Side-chain changes in a nanobody against a Peptostreptococcus DUF1858 protein

The target was a DUF1858 domain-containing protein from Peptostreptococcus, possibly a single domain of it: MSNLKSEEVFLESRSGIRLDTPVRELFEKFSYLKEYLVMVNPKFNQLKSMASIGGLDKMTVSDLADLGNMPAESIIYMMESRISED

The starting binder was a nanobody of 123 residues: QLQLQESGPGLVKPSETLSLTCTVSGGSVSEGNNYWGWIRQPPGKGLEWIGDIDSDGETLYNPSLENRVTISVDTSKNQFSLKLSSVTAADTAVYYCARPRRGSSPGRGHHVRGQGTLVTVSS

A model of the two together, with the target as the first chain:
């Protein structure tokens, strides 16, 4: 796998998820992902309280990676793995 | 400059443990703020995340692998490893070790991946 550009999502993202994908859009399209993220990594419990007060409005997938203390690319693959089970 | 190279047996019998090692060169596996990870690609399918380990030794694993996964670091050999227990034919895949992109902003560090090694699970 080679480096091409900073916002490139590798071909492995079949759902088109990118580092700059808005979290709001992501959770609207795949409503089960918020609960799944919490299941994988308890740091994501914060998403539940943040959602109730509009805290997700400017969040991206990159911000999810920081919130979960996870590599940015890994969170995309983690979510893709769950999506492909449907 | 950073390079990753997978090593390990290419053939594993069902019910046994798949064991792979990734040798890191051009950098240190113990350098802070790095993650080290494993991904795989079964034949004809997309990449699947296996798990990551951070510089503090904390791990996160793909739940679909049923807690069969252990990722560990050997700082003395500058290596990290994957053990996947109780394998079946479904675990046949090309396995890649990686240093995933870190940070939330585009352009911070970049993904480095090994060439990949095929592991076949077969009697």
């Amino acid at each position: 796998m080679s480096n091409l550009k900073s916002e490139e999502v590798f071909l492995e993202s079949r759902s088109g998820i990118r580092l700059d994908t808005p979290v709001r859009e992501l959770f609207e399209k795949f409503s089960y992902l918020k609960e799944y993220l919490v299941m994988v990594n308890p740091k994501f419990n914060q998403l539940k309280s943040m959602a109730s007060i509009g805290g997700l409005d400017k969040m991206t997938v990159s911000d999810l990676a920081d919130l979960g203390n996870m590599p940015a690319e890994s969170i995309i693959y983690m979510m893709e793995s769950r999506i492909s089970e449907d | 400059q950073l390079q990753l190279q997978e090593s390990g047996p290419g053939l594993v019998k069902p019910s046994e443990t798949l064991s792979l090692t990734c040798t890191v060169s051009g950098g240190s596996v113990s350098e802070g703020n790095n993650y080290w990870g494993w991904i795989r690609q079964p034949p004809g399918k997309g990449l699947e995340w296996i798990g990551d380990i951070d510089s503090d030794g904390e791990t996160l694993y793909n739940p679909s692998l049923e807690n069969r996964v252990t990722i560990s670091v050997d700082t003395s050999k500058n290596q990290f490893s994957l053990k996947l227990s109780s394998v079946t034919a479904a675990d046949t895949a090309v396995y890649y070790c990686a240093r995933p992109r870190r940070g939330s902003s585009p352009g911070r560090g970049h993904h480095v991946r090994g060439q990949g090694t095929l592991v076949t699970v077969s009697s």

Numbering runs sequentially along each chain, not by an antibody scheme. Every structure and binding outcome described here was computed rather than measured.

The site centered on a target loop, Asn69 to Pro71, and the following helix, which carried Ala72, Glu73, Ser74, Tyr77 and Met78. The binder's framework covered a largely nonpolar patch, with Trp49 against target Val40, Met70, Ser74, Tyr77 and Met78, and Pro63 against target Tyr36, Met39 and Val40. Its binding loops, CDR1 to CDR3, gathered around target Pro71, with CDR3 reaching on to target Ser62 and Asp66. Each mutant was made from, and compared with, the best binder so far, called the current lead.

The model suggested that changing histidine 110 to arginine left affinity for the target where it was. The histidine, in CDR3, had no consistent partner, whereas arginine formed a salt bridge with target Glu8. Binder His111 lost its hydrogen bond to target Glu73, however, which may have offset the gain. The starting design remained the lead.

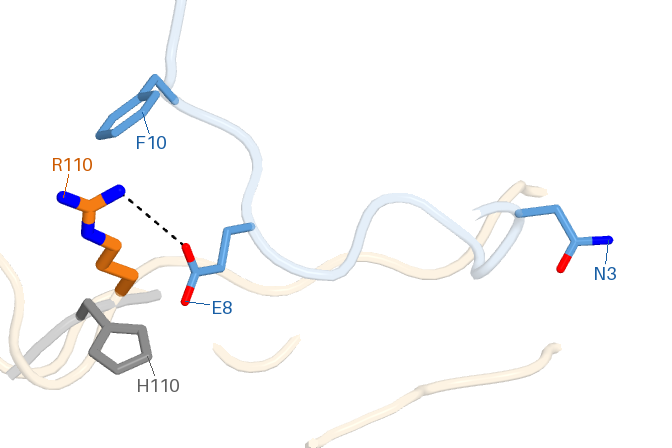
Histidine 110 to arginine, with the old side chain gray, the new one orange, and target Asn3, Glu8 and Phe10 blue. In every panel, a dashed line is a polar contact in that particular model; the text goes by what most predictions agree on, which may be fewer bonds.

Leucine 60 to isoleucine, together with proline 106 to alanine, likely left complex formation unaffected. In CDR2, leucine had rested on target Asn41 and Met70, while isoleucine reached only Met70, and binder Trp49 lost touch with target Val40. Neither residue at CDR3 position 106 steadily engaged the target. The thinner packing seemed tolerable, but the pair was not kept.

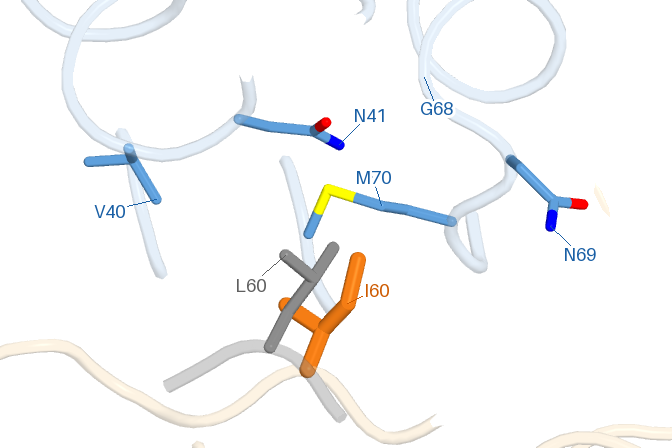
Leucine 60 to isoleucine, beside target Val40, Asn41 and Met70.

The histidine 111 to tryptophan mutant was likely to bind about as well as the current lead. The larger CDR3 ring lay against target Leu11, Glu73 and Tyr77 but gave up histidine's hydrogen bond to Glu73. The binder also shifted, losing the backbone hydrogen bond from its Arg101 to target Ala72. Packing was apparently traded for polar bonds, and histidine stayed.

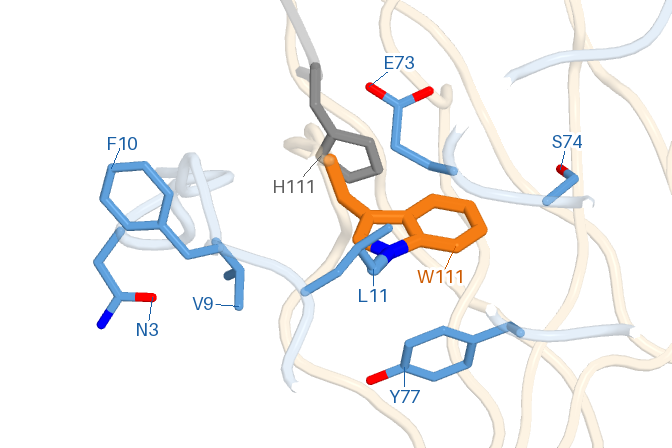
Histidine 111 to tryptophan, with target residues including Leu11, Glu73 and Tyr77.

In the prediction, the glycine 107 to aspartate mutant seemed to bind about as strongly as the current lead. This CDR3 position made no lasting contact before or after, so the added negative charge presumably had little to act on. The lead was unchanged.

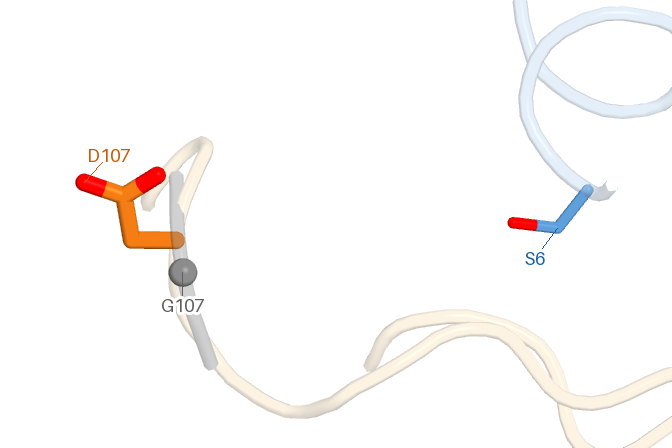
Glycine 107 to aspartate, with target Ser6.

The tyrosine 35 to arginine mutant showed poorer predicted binding and was dropped. The tyrosine, in CDR1, had hydrogen-bonded to target Asn69 and leaned on Pro71. The mutant could not be placed reliably on the target, so its contacts were unknown, but a flexible, charged side chain may have been a poor cover for the nonpolar proline ring.

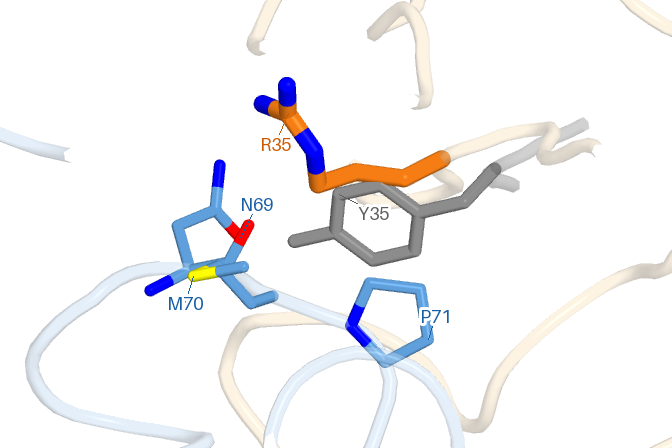
Tyrosine 35 to arginine, beside target Asn69, Met70 and Pro71.

Relative to the current lead, tyrosine 35 to methionine with glycine 107 to histidine seemed to leave modelled complex formation unaffected. Methionine preserved the packing on target Pro71 but not the hydrogen bond to Asn69, which now bonded to binder Arg102. Binder His107 found no regular partner. Though not adopted, this mutant hinted that nonpolar contact mattered more at position 35 than the hydroxyl did.

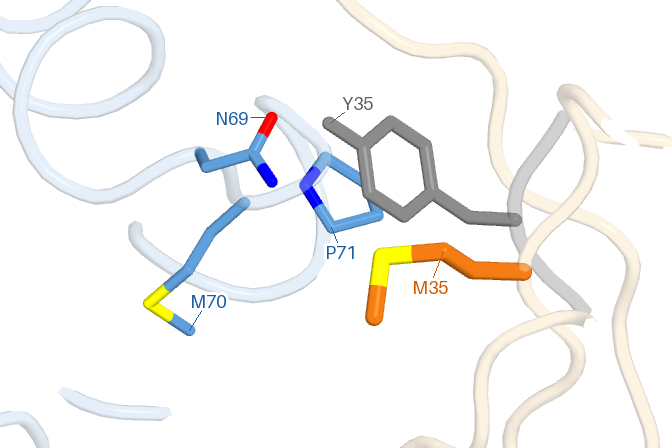
Tyrosine 35 to methionine, beside target Asn69, Met70 and Pro71.

The model suggested that glycine 107 to alanine left affinity where it was. Like glycine, alanine had no steady hold on the target, and the loop appeared to accept the added methyl group. Glycine was retained.

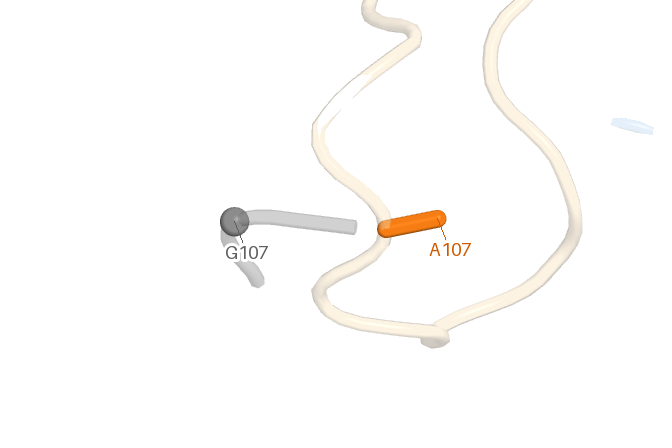
Glycine 107 to alanine, with the old binder laid onto the new pose and no target residue near enough to draw.

Glycine 107 to lysine likely made no difference to complex formation, and the lead stood. Lysine found no stable partner, and the backbone bond between binder Arg101 and target Ala72 disappeared without evident cost. Position 107 thus seemed indifferent to charge of either sign.

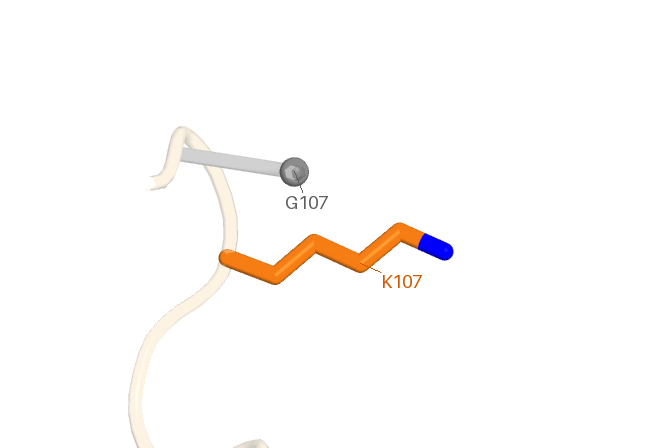
Glycine 107 to lysine, with the old binder laid onto the new pose and no target residue within drawing range.

The leucine 60 to phenylalanine mutant was predicted to bind more avidly than the current lead, and replaced it. Phenylalanine touched the same target residues, Asn41 and Met70, but its broad ring may have fitted them better, since aromatic rings pack well against methionine. Binder Asn62 also gained a hydrogen bond to target Tyr36, and the backbones of binder Arg101 and target Glu73 became hydrogen-bonded.

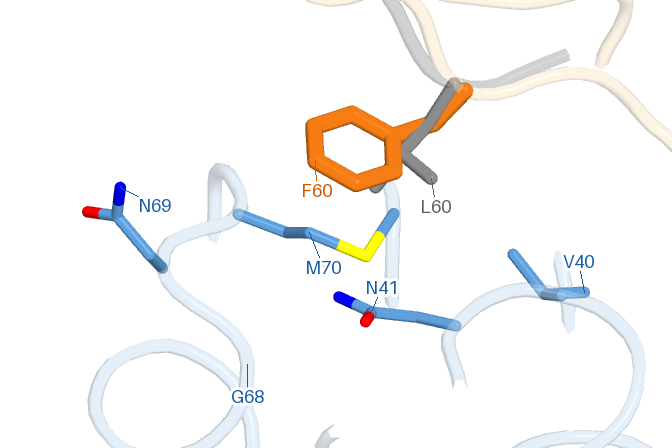
Leucine 60 to phenylalanine, beside target Val40, Asn41 and Met70.

In the model, the aspartate 52 to tyrosine mutant seemed to bind far less strongly than the current lead, and it was discarded. The short CDR2 aspartate had hydrogen-bonded to Ser74 on the target helix. No dependable pose emerged with tyrosine, whose bulk may have crowded this central spot.

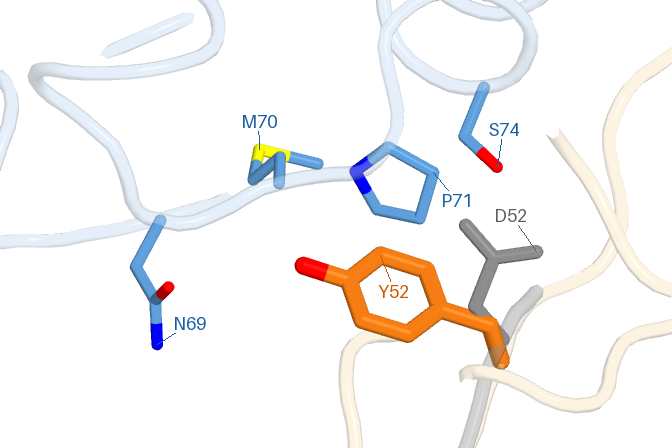
Aspartate 52 to tyrosine, with target Asn69, Met70, Pro71 and Ser74.

The mutant combining phenylalanine 60 to asparagine with arginine 108 to isoleucine showed much poorer predicted binding and was set aside. It removed both the ring lying on target Asn41 and Met70 and a CDR3 salt bridge to target Asp66. The resulting complex was too uncertain to interpret, and either loss, or both, could have been responsible.

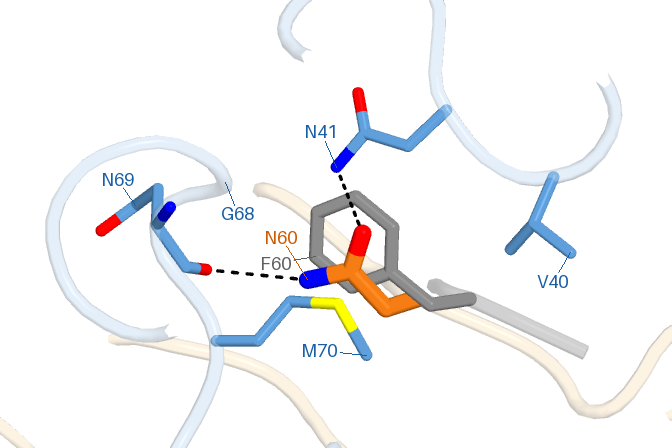
Phenylalanine 60 to asparagine, beside target Val40, Asn41 and Met70.

Relative to the current lead, aspartate 52 to glutamine seemed to leave predicted complex formation unaffected. Glutamine kept the hydrogen bond to target Ser74, although binder Trp49 came off target Met70 and binder Arg101 lost its backbone bonds to target Ala72 and Glu73. Aspartate stayed, but the position appeared to need a suitably placed hydrogen-bonding group more than a charge.

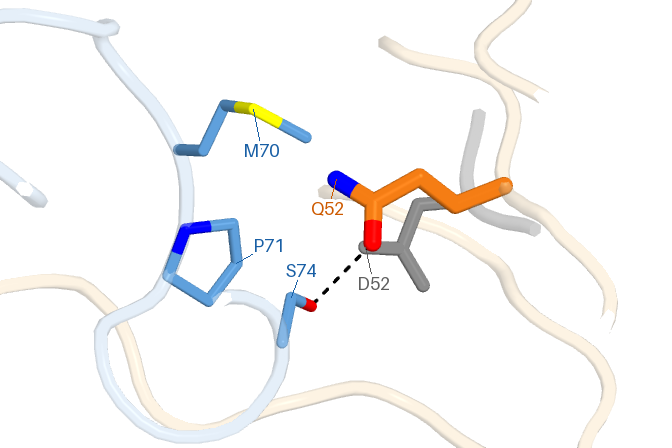
Aspartate 52 to glutamine, with target Met70, Pro71 and Ser74.

The model suggested that arginine 108 to lysine left affinity unchanged. Lysine maintained the salt bridge to target Asp66, so either positive side chain seemed to serve, and the lead kept its arginine.

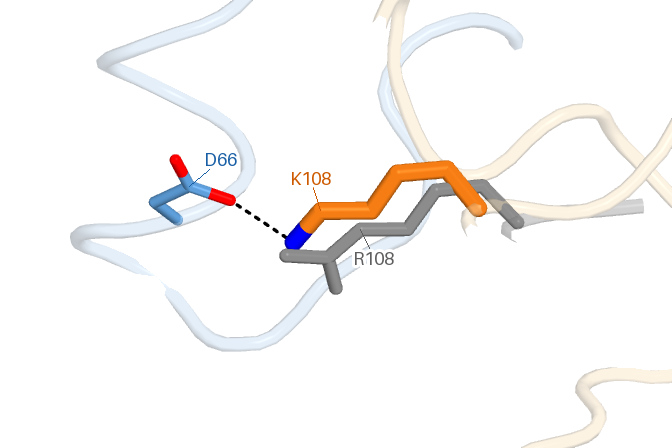
Arginine 108 to lysine, with target Asp66.

Proline 100 to tyrosine likely favored complex formation, and this mutant became the current lead. Proline, in CDR3, had touched only target Pro71, while tyrosine extended along the helix to Glu73 and Tyr77. The binder repositioned, its Arg102 hydrogen-bonding to target Asn69 and its His111 meeting target Tyr77. The wider coverage plausibly outweighed the loss of hydrogen bonds from binder Tyr35 and Arg101 to target Asn69 and Ala72, and of binder Trp49's contact with target Met70.

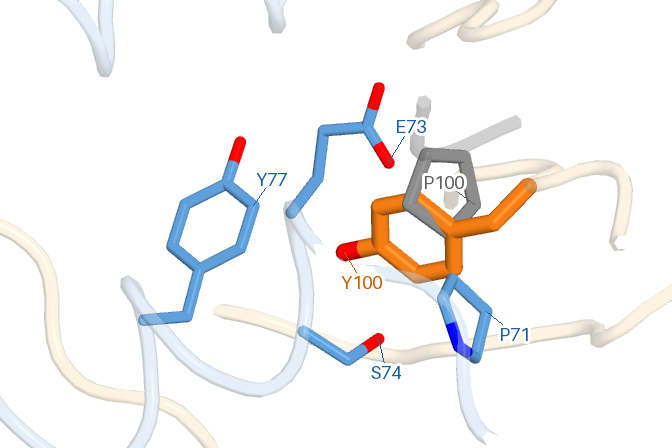
Proline 100 to tyrosine, with target Pro71, Glu73, Ser74 and Tyr77.

The tyrosine 61 to leucine mutant was expected to bind about as well as the current lead. Both side chains at this CDR2 position merely grazed target Val40, which may explain the indifference. A new hydrogen bond from binder His111 to the backbone of target Val9 brought no apparent benefit, and tyrosine stayed.

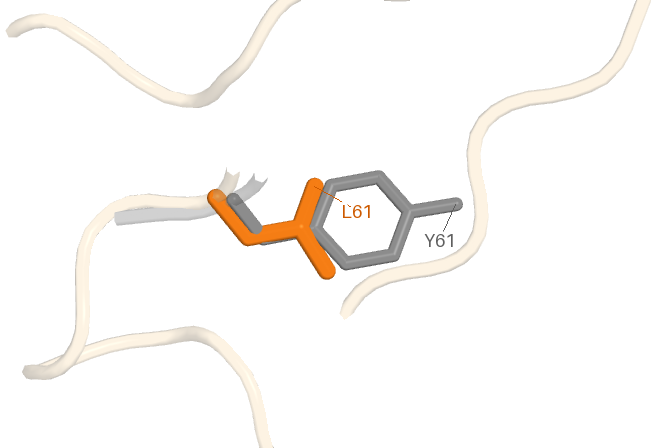
Tyrosine 61 to leucine, with no target residue close enough to draw.

The mutant pairing aspartate 52 to proline with tyrosine 100 to histidine seemed, by computation, to bind far less strongly than the current lead, and was not kept. It gave no trustworthy pose. Proline could not offer aspartate's hydrogen bond to target Ser74 and might have distorted the backbone, while histidine had less surface for target Pro71, Glu73 and Tyr77. Their effects could not be separated.

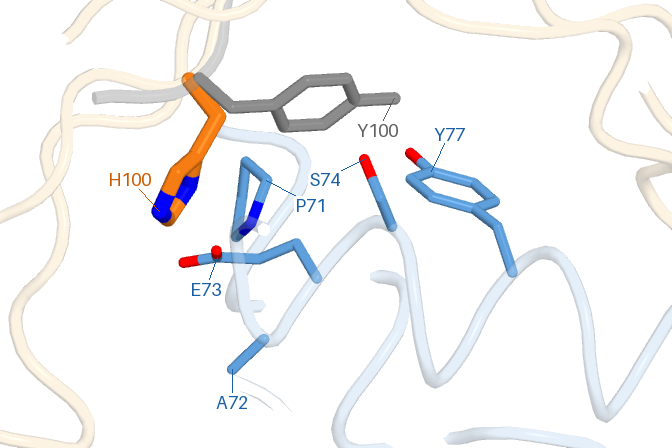
Tyrosine 100 to histidine, with the mutant laid onto the earlier design's pose near target Pro71, Glu73 and Tyr77.

Histidine 110 to arginine, now made alongside Phe60 and Tyr100, showed better predicted binding and was carried forward. Where histidine had lacked a steady contact, arginine formed a salt bridge with target Glu8, packed against Glu8 and Phe10, and hydrogen-bonded through its backbone to Glu73. Binder Gln3, Gly109 and His111 gained hydrogen bonds to target Ser6, Leu11 and Tyr77, respectively. The same mutation had been neutral in the starting design, so its value probably depended on how the intervening changes had positioned CDR3.

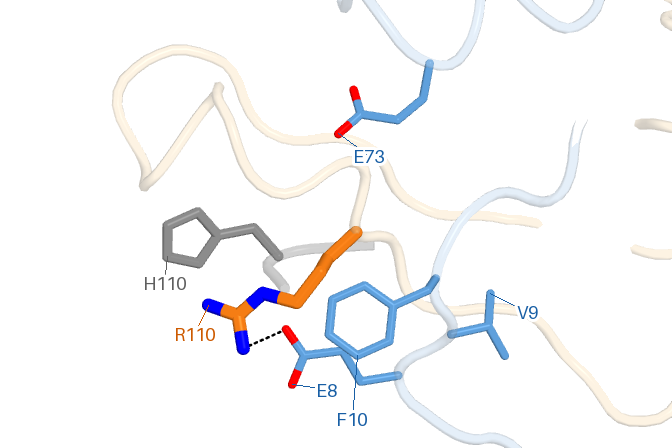
Histidine 110 to arginine, with the old binder laid onto the new pose near target Glu8, Val9, Phe10 and Glu73.

Relative to the current lead, tyrosine 35 to phenylalanine with proline 106 to leucine seemed to favor complex formation in the model, and both were adopted. Phenylalanine still covered target Met70 and Pro71 but lacked tyrosine's hydrogen bond to the Asn69 backbone, which binder Arg102 now engaged. Proline had only brushed target Leu19, whereas leucine settled against Leu19, Ala72 and Glu73. Binder Tyr100 also reached target Ser74, while binder Gln3 and Gly109 lost their recent bonds and binder Leu47 left target Tyr77. The leucine's packing offered a plausible explanation, but neither mutation was tested alone.

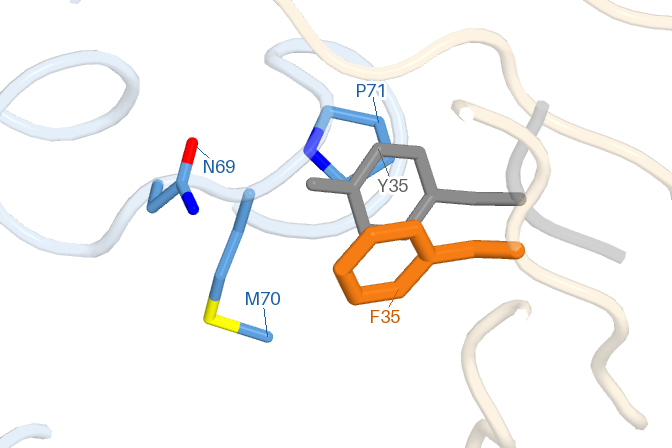
Tyrosine 35 to phenylalanine, beside target Asn69, Met70 and Pro71.

The model suggested that phenylalanine 35 to tyrosine with leucine 106 to alanine left affinity lower than before, so the lead stood. Tyrosine regained its bond to the target Asn69 backbone, but alanine only skimmed target Leu19 and Ser62. Nearby, binder Gly103 and Ser104 lost backbone bonds to target Ala72 and Ser62. A salt bridge from binder Arg110 to target Glu8 and packing of binder Gln115 on target Leu4 did not appear to compensate. This fitted the idea that leucine anchored CDR3, although both positions had again changed together.

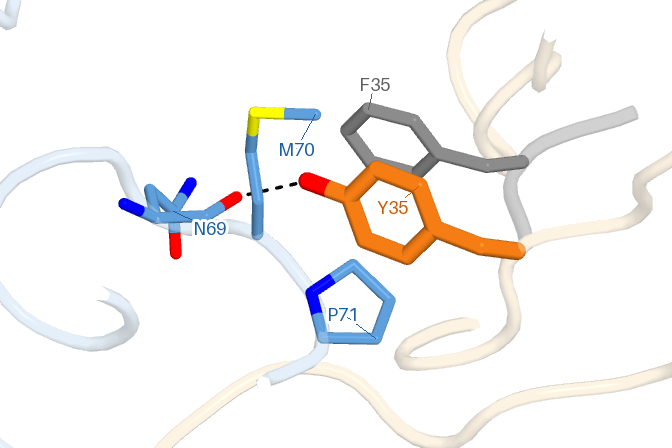
Phenylalanine 35 to tyrosine, beside target Asn69, Met70 and Pro71.

The best design carried Phe35, Phe60, Tyr100, Leu106 and Arg110. It was predicted to bind far better than the start, with a confidently modelled interface.

Its sequence was: QLQLQESGPGLVKPSETLSLTCTVSGGSVSEGNNFWGWIRQPPGKGLEWIGDIDSDGETFYNPSLENRVTISVDTSKNQFSLKLSSVTAADTAVYYCARYRRGSSLGRGRHVRGQGTLVTVSS

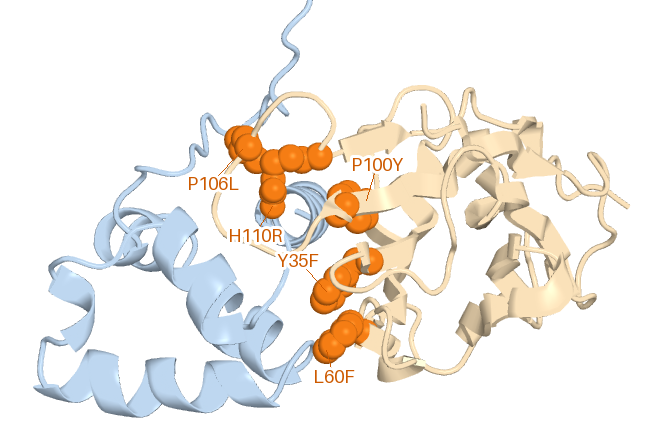
The whole final complex, with the target pale blue, the binder pale orange, and side chains that differ from the start as orange spheres.

Overall, the predictions favored a binder that covered the target's Met70 and Pro71 and the adjoining helix with aromatic side chains. That meant Phe60 on target Asn41 and Met70, Tyr100 spanning target Pro71 to Tyr77, and an uncharged ring at position 35, all beside the framework's Trp49 and Pro63, which were never varied. They also favored Leu106 against target Leu19, Ala72 and Glu73, at least in company with Phe35.

Among polar residues, they favored aspartate or glutamine at binder position 52 to hydrogen-bond with target Ser74, and accepted arginine or lysine at 108. Binder Arg110 helped once Phe60 and Tyr100 were present, although its salt bridge did not persist in the final model, and position 107 offered no gain. The changes to avoid, on these predictions, were arginine at 35, bulky tyrosine at 52, and the binder pairs Asn60 with Ile108, Pro52 with His100, and Tyr35 with Ala106.